Side-chain changes in a nanobody designed against an EthD domain-containing protein

The target is an EthD domain-containing protein from Alphaproteobacteria: MKDYCFVVFTKPVAGQDAEYNRWYDTRHVPDVLAVPGFVSARRYAADVEGGRQYLALYGMKADDPEAVLADLSARAGTERMPMSPALDNESISAVLYEALEPLEAASE

The starting nanobody, numbered sequentially like the target, is: QVQLVETGGGLVQPGGSLRLSCTASGFLIQFFTMHWVRQAPGKGLEWLSSIFAFDDNKSYADSVKGRFTISRDNAKNTLYLQMNSLQPDDTAVYFCARSISYRDSDEMDYWGQGTQVTVSS

Predicted structure:
């Protein structure tokens, strides 16, 4: 079983940040964490060209990460994982990273 | 129920252009890697292009690179193939297909019925 990070960038539809964040925090993150293999989530935000961008980092522990992502994909847009109209569907960018060995802090 | 329906085929002159559409139902196309594949008369299947799940990374076969463009409209749940500079050897039935969501998998689990493109004077 190996560790992964699923790195997801999204933006809300212009002017819909409040509803987008409400849906993301109260429905979407719990729905992603309900997919077996996902073990953690943390969200970040930044101001970028074109408005505020949001990042979600999902921790995953899996023997078959492709199967975990296939399960996620099959749920998305169903009642198990409803998608919000406040999410800009054209903004979604996601990449799965395999965890590398941690670097040790330099000795002082 | 997963379904893919291709439209936009037809007869076109050499050097012409066509845009094919593939409308999906039963799933959201942004969360699956989607493909265009063709079969010329008497030939096997030829992979043409893919657009990857979760982001818009794209790949093309050398035979169509620079002439064909894959794209999608997530709001309409529709995949497109813009075909320019068409030549007689582009004559084929064109299929859209779905594979598993994340990686550039060669395994395709659902196919459309196809749309005929004929390039002829």
């Amino acid at each position: 079983m190996k560790d992964y990070c699923f790195v997801v960038f999204t933006k809300p539809v212009a002017g819909q940040d409040a509803e987008y964040n409400r849906w993301y925090d109260t429905r979407h993150v719990p729905d992603v964490l309900a997919v077996p293999g996902f073990v953690s989530a943390r969200r970040y935000a930044a101001d970028v060209e074109g408005g505020r961008q949001y990042l979600a980092l999902y921790g995953m522990k899996a023997d078959d990460p492709e199967a975990v992502l296939a399960d996620l994909s099959a749920r998305a847009g169903t009642e198990r994982m409803p998608m919000s109209p406040a999410l800009d569907n054209e903004s979604i960018s996601a990449v799965l990273y395999e965890a590398l060995e941690p670097l040790e802090a330099a000795s002082e | 129920q997963v379904q893919l329906v291709e439209t936009g085929g037809g007869l076109v002159q050499p050097g012409g252009s066509l845009r094919l559409s593939c409308t999906a139902s039963g799933f959201l196309i942004q969360f699956f890697t989607m493909h265009w594949v063709r079969q010329a008369p008497g030939k096997g299947l030829e992979w043409l292009s893919s657009i990857f799940a979760f982001d818009d990374n794209k790949s093309y076969a050398d035979s169509v690179k620079g002439r064909f463009t894959i794209s999608r409209d997530n709001a309409k749940n529709t995949l497109y193939l813009q075909m320019n500079s068409l030549q007689p050897d582009d004559t084929a039935v064109y299929f859209c297909a779905r594979s598993i969501s994340y990686r550039d998998s060669d395994e395709m689990d659902y196919w459309g019925q196809g749309t005929q493109v004929t390039v002829s004077s």

All structures here are computed, and each mutation's effect is inferred from how a model rates the predicted interface, without any measurement.

What happens when L28Y puts a tyrosine in the binder's CDR1 loop? The mutation is predicted to weaken binding. In the starting design, Leu28 rests against the target's Gly77, which has no side chain and so lets a neighbor approach the backbone closely. A broad ring may suit that spot less well than leucine, although the model cannot place the variant reliably enough to show this. The starting design remains the current lead.

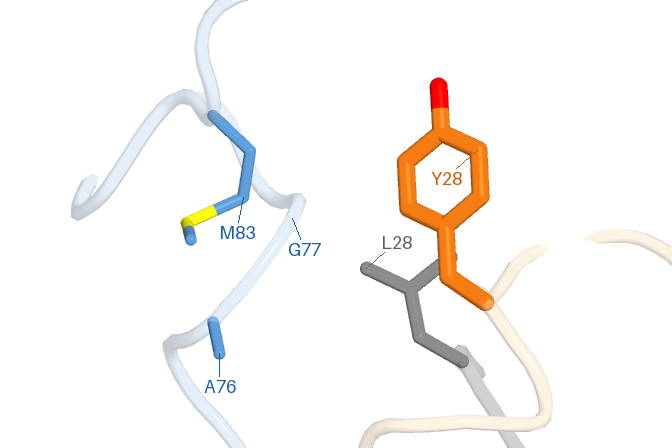
L28Y is shown with the old side chain in gray, the new one in orange, and the target's Ala76, Gly77 and Met83 in blue. Here and below, any dashes link polar atoms that lie close in one sampled model; the text follows the consensus of the predictions, so the two can differ.

How does the binder fare with F54L and D55E together in CDR2? It is less likely to bind, by the model. Its Phe54 lies against the target's Phe6 and Ala94 and shares a backbone-to-backbone hydrogen bond with Ala94, while its Asp55 has no consistent partner. Neither replacement has a dependable modelled position. Loss of the aromatic ring is a plausible cause, but this pair cannot separate it from the lengthening of the acidic side chain. Both mutations are dropped.

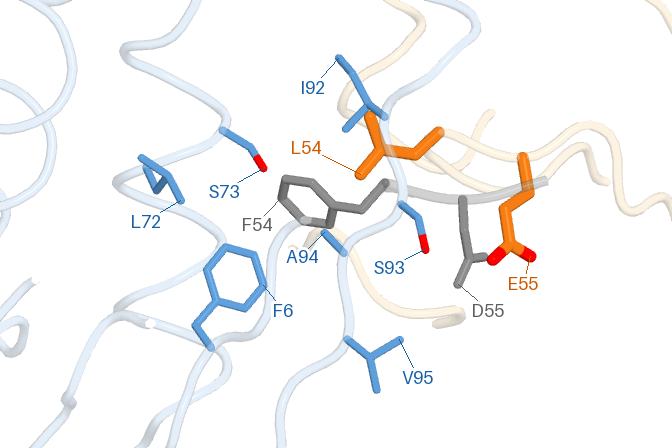
F54L and D55E are shown with target residues including Phe6, Ile92 and Ala94.

What does L28F do, offering a ring without tyrosine's hydroxyl? The predicted effect is negative, and the binder keeps Leu28. It is unclear what would replace leucine's contact with the target's Gly77, because the variant's placement is uncertain. Since both phenylalanine and tyrosine lose ground, the hydroxyl alone is an unlikely explanation, and side-chain size or shape is a better candidate.

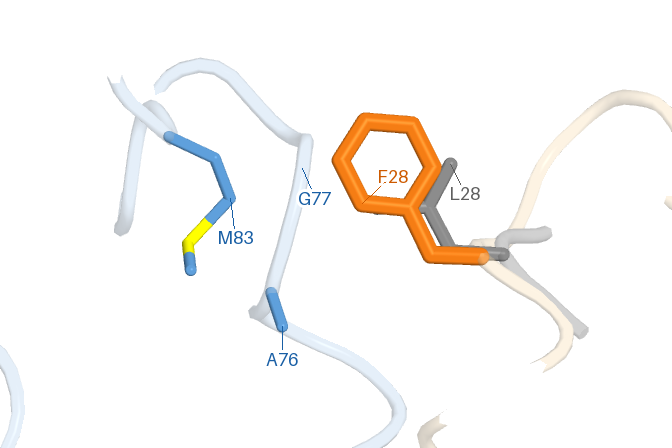
L28F appears beside the target's Ala76, Gly77 and Met83.

What follows from pairing L28S with F32Y in CDR1? Binding is predicted to weaken, so neither is kept. In the current lead, Leu28 meets the target's Gly77 and Phe32 meets its Ser73. Serine offers less nonpolar surface than leucine, and tyrosine adds a hydroxyl that needs room and a partner or water. Either could be costly, and the model gives no trustworthy arrangement to distinguish them.

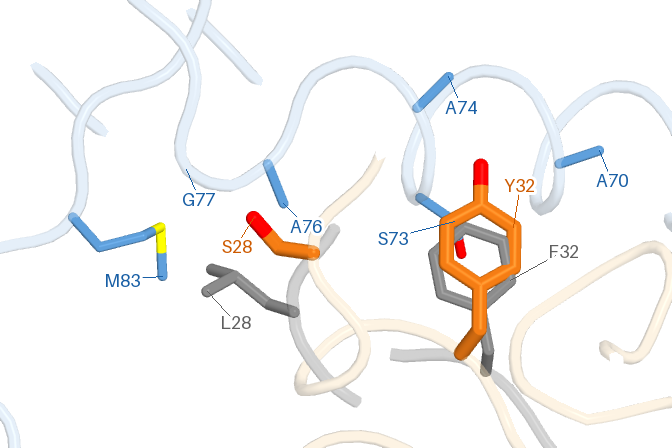
L28S and F32Y are drawn with target residues including Ser73, Ala74 and Gly77.

What is the effect of F54L on its own? This variant is less likely to bind, by the model, and is set aside. Replacing the binder's Phe54 is therefore unfavorable even without D55E. Leucine could in principle make the same backbone hydrogen bond to the target's Ala94, but it lacks the flat aromatic surface that meets the target's Phe6. That suggests the ring matters, though the leucine's own contacts remain unresolved.

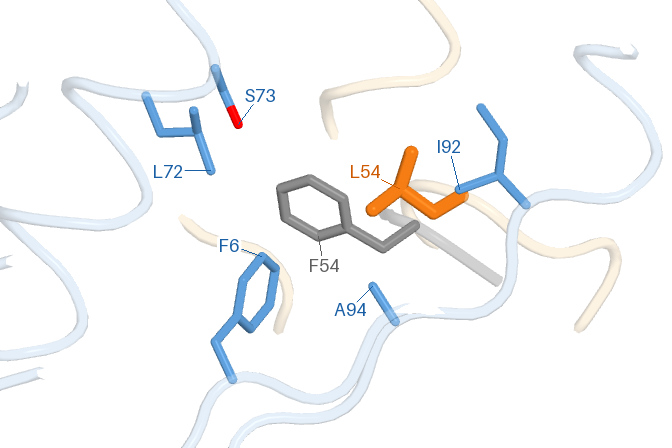
F54L is shown among the target's Phe6, Leu72, Ser73, Ile92 and Ala94.

How does L28I, which swaps leucine for its isomer, compare with the current lead? Its predicted effect is negative, and Leu28 stays. Isoleucine has the same size and similar hydrophobicity, but branches closer to the backbone. The variant yields no reliable contacts, so it is only an inference that the fit against the target's Gly77, or the conformation of CDR1, depends on leucine's particular shape.

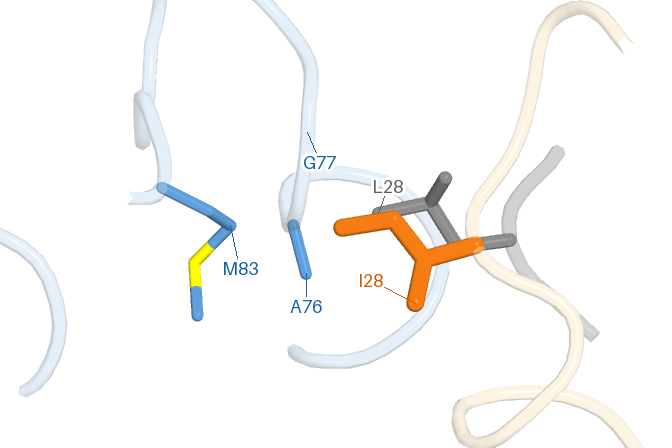
L28I is drawn near the target's Ala76, Gly77 and Met83.

What comes of D55S, which trades a CDR2 carboxylate for a hydroxyl? It is predicted to strengthen binding, and this variant becomes the current lead. The binder's Asp55 has no lasting contact with the target, and Ser55 only grazes the target's Ile92. Elsewhere, the binder's Tyr102 stops leaning on the target's Glu66. These contacts do little to explain the gain. Perhaps a small neutral residue is easier to accommodate beside a nonpolar side chain than a charge that prefers to stay in water.

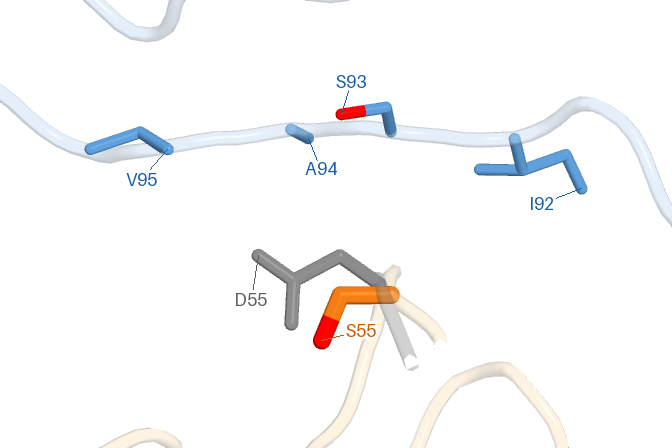
D55S appears with the target's Ile92, Ser93, Ala94 and Val95.

With Ser55 in place, what does the neighboring mutation D56G do? The predicted effect is strongly negative, and the current lead stands. The binder's Asp56 makes only glancing contact with the target's Glu90, and the glycine variant cannot be positioned with confidence. So faint a contact does not account for so large a loss. Glycine allows many more backbone conformations, and it may loosen the loop that presents the binder's Phe54.

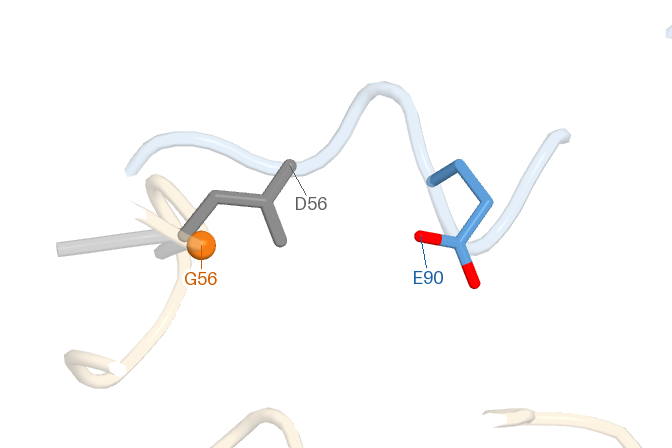
D56G is shown next to the target's Glu90.

How does the design respond to I100F in CDR3? It becomes much less likely to bind, by the model, so Ile100 is retained. In the current lead, this isoleucine just brushes Ala70 on the target's helix. The model does not settle on a position for the phenylalanine variant, but the larger ring may crowd the helix or disturb CDR3 itself. A light contact need not mean there is space to fill.

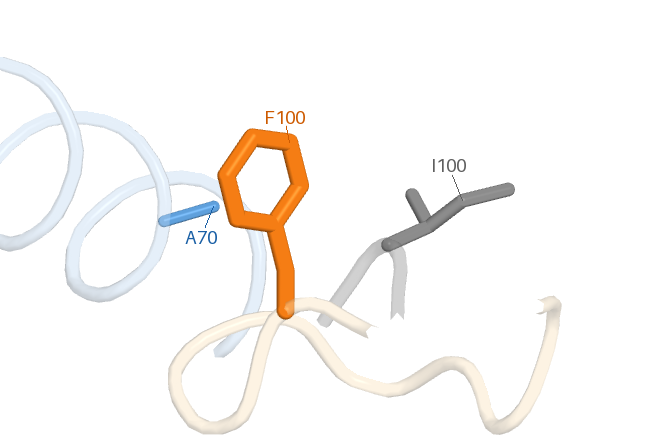
I100F is shown near the target's Ala70, with the variant overlaid on the earlier design's pose.

What if F31Y adds a hydroxyl in CDR1 while Y102F removes one in CDR3? Together they are predicted to weaken binding greatly, and the pair is rejected. The binder's Phe31 nestles against the target's Ser73, Ala76, Met83 and Ile92, with a backbone hydrogen bond to Ser73, while its Tyr102 rests on the target's Leu69. Two separate patches change at once and the resulting geometry is uncertain, so neither mutation can be blamed individually.

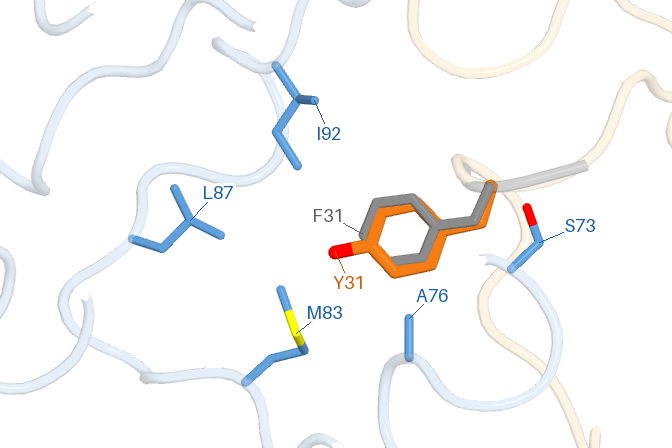
F31Y is drawn with the target's Ser73, Ala76, Met83, Leu87 and Ile92.

Where does combining Q30N and F32Y lead? The predicted effect is large and negative, leaving the current lead unchanged. The binder's Gln30 hydrogen-bonds to the target's Asn89, and its Phe32 sits against the target's Ser73 and Ala74. The shorter asparagine might fall short of its partner, or the tyrosine hydroxyl might be poorly accommodated near the helix. With no dependable structure for the variant, both possibilities stay open.

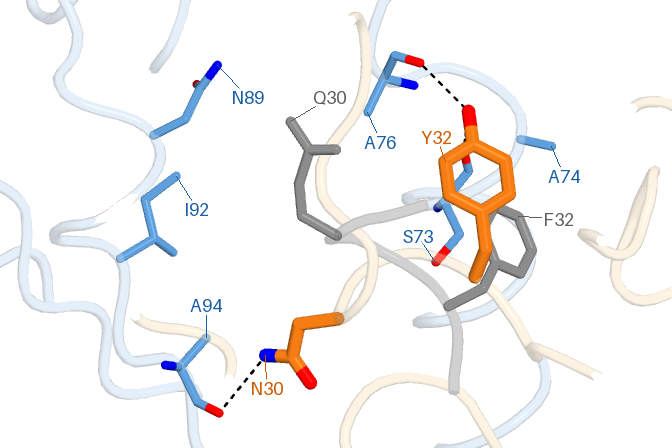
Q30N and F32Y appear with target residues including Ser73, Ala74 and Asn89.

What does S101K do by placing a positive charge in CDR3? It is predicted to weaken binding sharply and is not carried forward. The binder's Ser101 forms a hydrogen bond with the target's Glu66. Lysine could in principle pair with that acid, but the model finds no convincing placement for the variant. A long, flexible side chain may fit poorly where a short one already reaches the target, however complementary its charge.

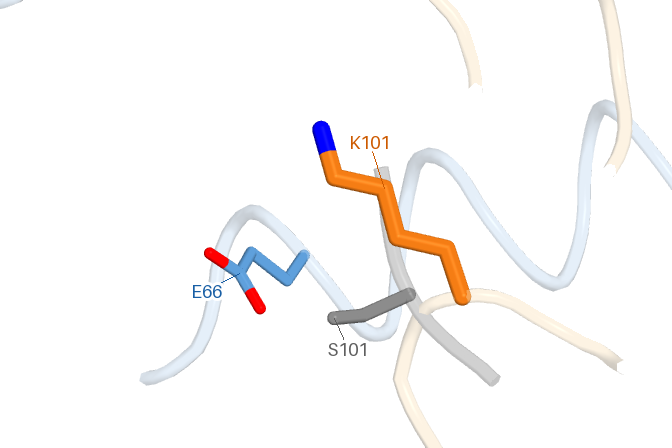
S101K is shown beside the target's Glu66.

How do F31Y and D56N perform together? The variant is more likely to bind, by the model, and becomes the current lead. The binder's Tyr31 keeps the backbone hydrogen bond to the target's Ser73 and the contacts with Ser73, Ala76 and Ile92, but no longer meets Met83. Its Asn56, like the aspartate before it, only skims the target's Glu90. Elsewhere, the binder's Tyr102 gains contact with the target's Leu96, and its Gln30 loses the hydrogen bond to the target's Asn89.

Asparagine may ease repulsion from Glu90 while keeping aspartate's shape, which glycine does not do. Still, neither mutation is tested alone, so the credit belongs to the pair. F31Y also occurs in the much poorer variant with Y102F, which shows how risky it is to judge one mutation from a combination.

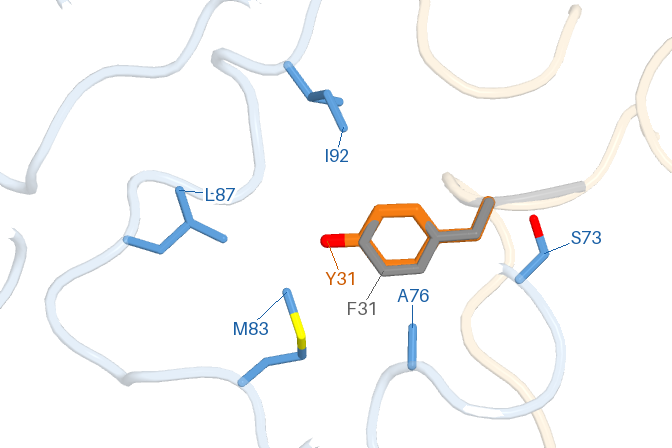
F31Y is shown among the target's Ser73, Ala76, Met83, Leu87 and Ile92.

What results from adding L28M and F32Y to this design? Binding is predicted to weaken substantially, and both are discarded. The binder's Met28 still lies on the target's Gly77 and its Tyr32 on the target's Ser73, as the old residues do. Its Tyr31 exchanges the target's Ile92 for Met83, and its Phe54 picks up the target's Leu72. These shifts hint at altered seating but do not clearly explain the loss. Every variant containing F32Y fares worse, though always with a second mutation present.

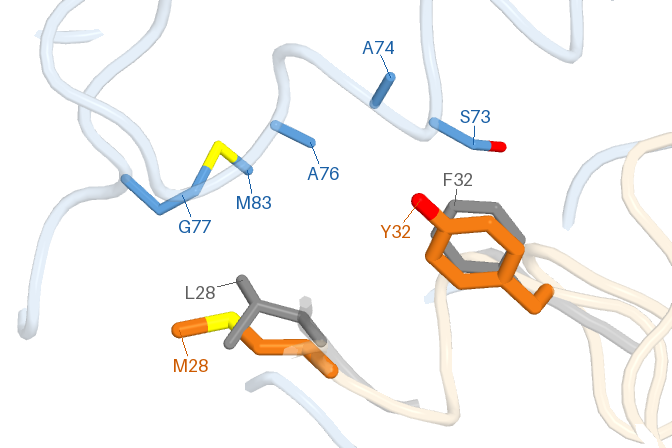
L28M and F32Y are drawn with the target's Ser73, Ala74, Ala76, Gly77 and Met83.

What happens when S101P introduces a proline into CDR3? The predicted effect is positive, and the mutation joins the current lead. By this stage the binder's Ser101 has only marginal contact with the target's Glu66, whereas Pro101 lightly touches Glu66, Ala70 and Ser73 along the helix. Proline is compact and restricts the backbone, so it may hold CDR3 in a suitable shape. That reading also fits the poor result for the long, flexible lysine.

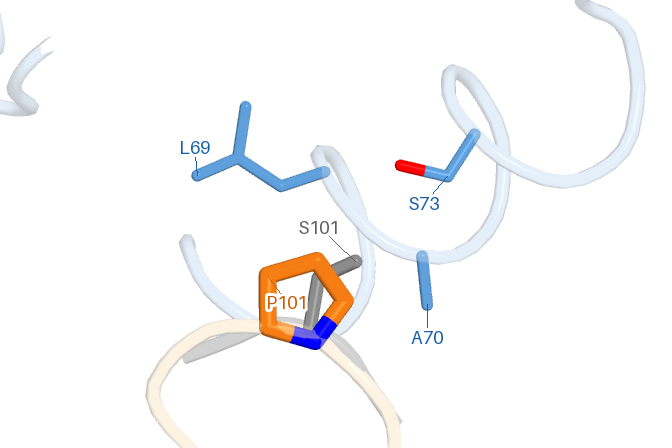
S101P appears alongside the target's Leu69, Ala70 and Ser73.

How does N57E, which adds a negative charge to CDR2, affect the design? Predicted binding is essentially unchanged, and the current lead keeps Asn57. Neither asparagine nor glutamate makes a persistent contact with the target from this position, which probably explains why the charge is tolerated.

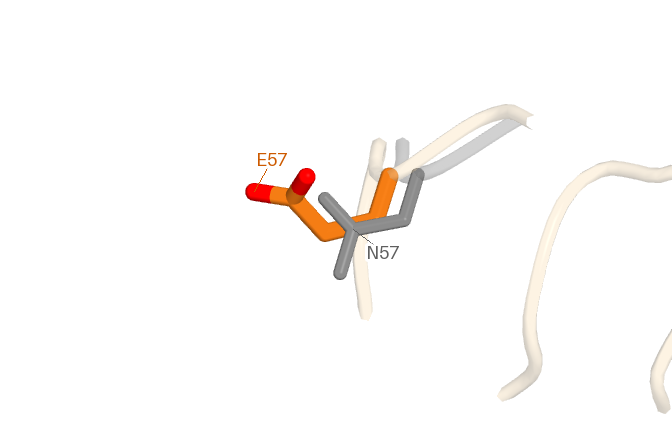
N57E is shown with no target residue close enough to be drawn.

The best design overall carries F31Y, D55S, D56N and S101P. Its interface is modelled with confidence, and it is predicted to be far more likely to bind than the starting nanobody. Its sequence is: QVQLVETGGGLVQPGGSLRLSCTASGFLIQYFTMHWVRQAPGKGLEWLSSIFAFSNNKSYADSVKGRFTISRDNAKNTLYLQMNSLQPDDTAVYFCARSIPYRDSDEMDYWGQGTQVTVSS

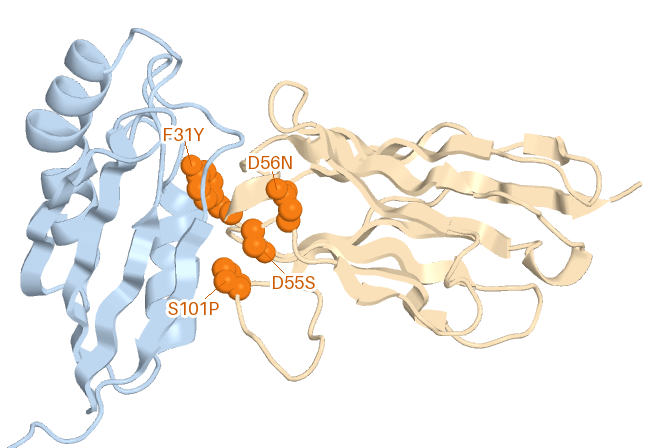
The whole final complex is shown with the target in pale blue, the binder in pale orange, and the side chains that differ from the start as orange spheres.

Against this target, the predictions favor a binder with closely fitted nonpolar and aromatic side chains. In CDR1, that means Leu28 against the target's Gly77, Tyr31 across its Ser73, Ala76 and Ile92, and Phe32 on its Ser73 and Ala74. In CDR2, they favor the ring of Phe54 against the target's Phe6 and Ala94, followed by small neutral residues: Ser55 and, as tested together with Tyr31, Asn56. In CDR3, they favor Ile100 and a compact Pro101 beside the target's helix.

Other modelled contacts are not tested in isolation. The binder's Tyr102 lies against the target's Glu66, Leu69 and Leu96 and hydrogen-bonds to the backbone of Ala94 and Leu96. Its Arg103 forms salt bridges with the target's Asp64 and Glu66, and its framework Asn74 hydrogen-bonds to the target's Glu90 and the backbone of Asn89.

The predictions argue against aromatic residues or isoleucine at binder position 28, leucine at 54, glycine at 56, phenylalanine at 100 and lysine at 101. Tyrosine at 32, serine or methionine at 28, asparagine at 30, glutamate at 55 and phenylalanine at 102 also call for caution, although the evidence against them comes only from paired mutations.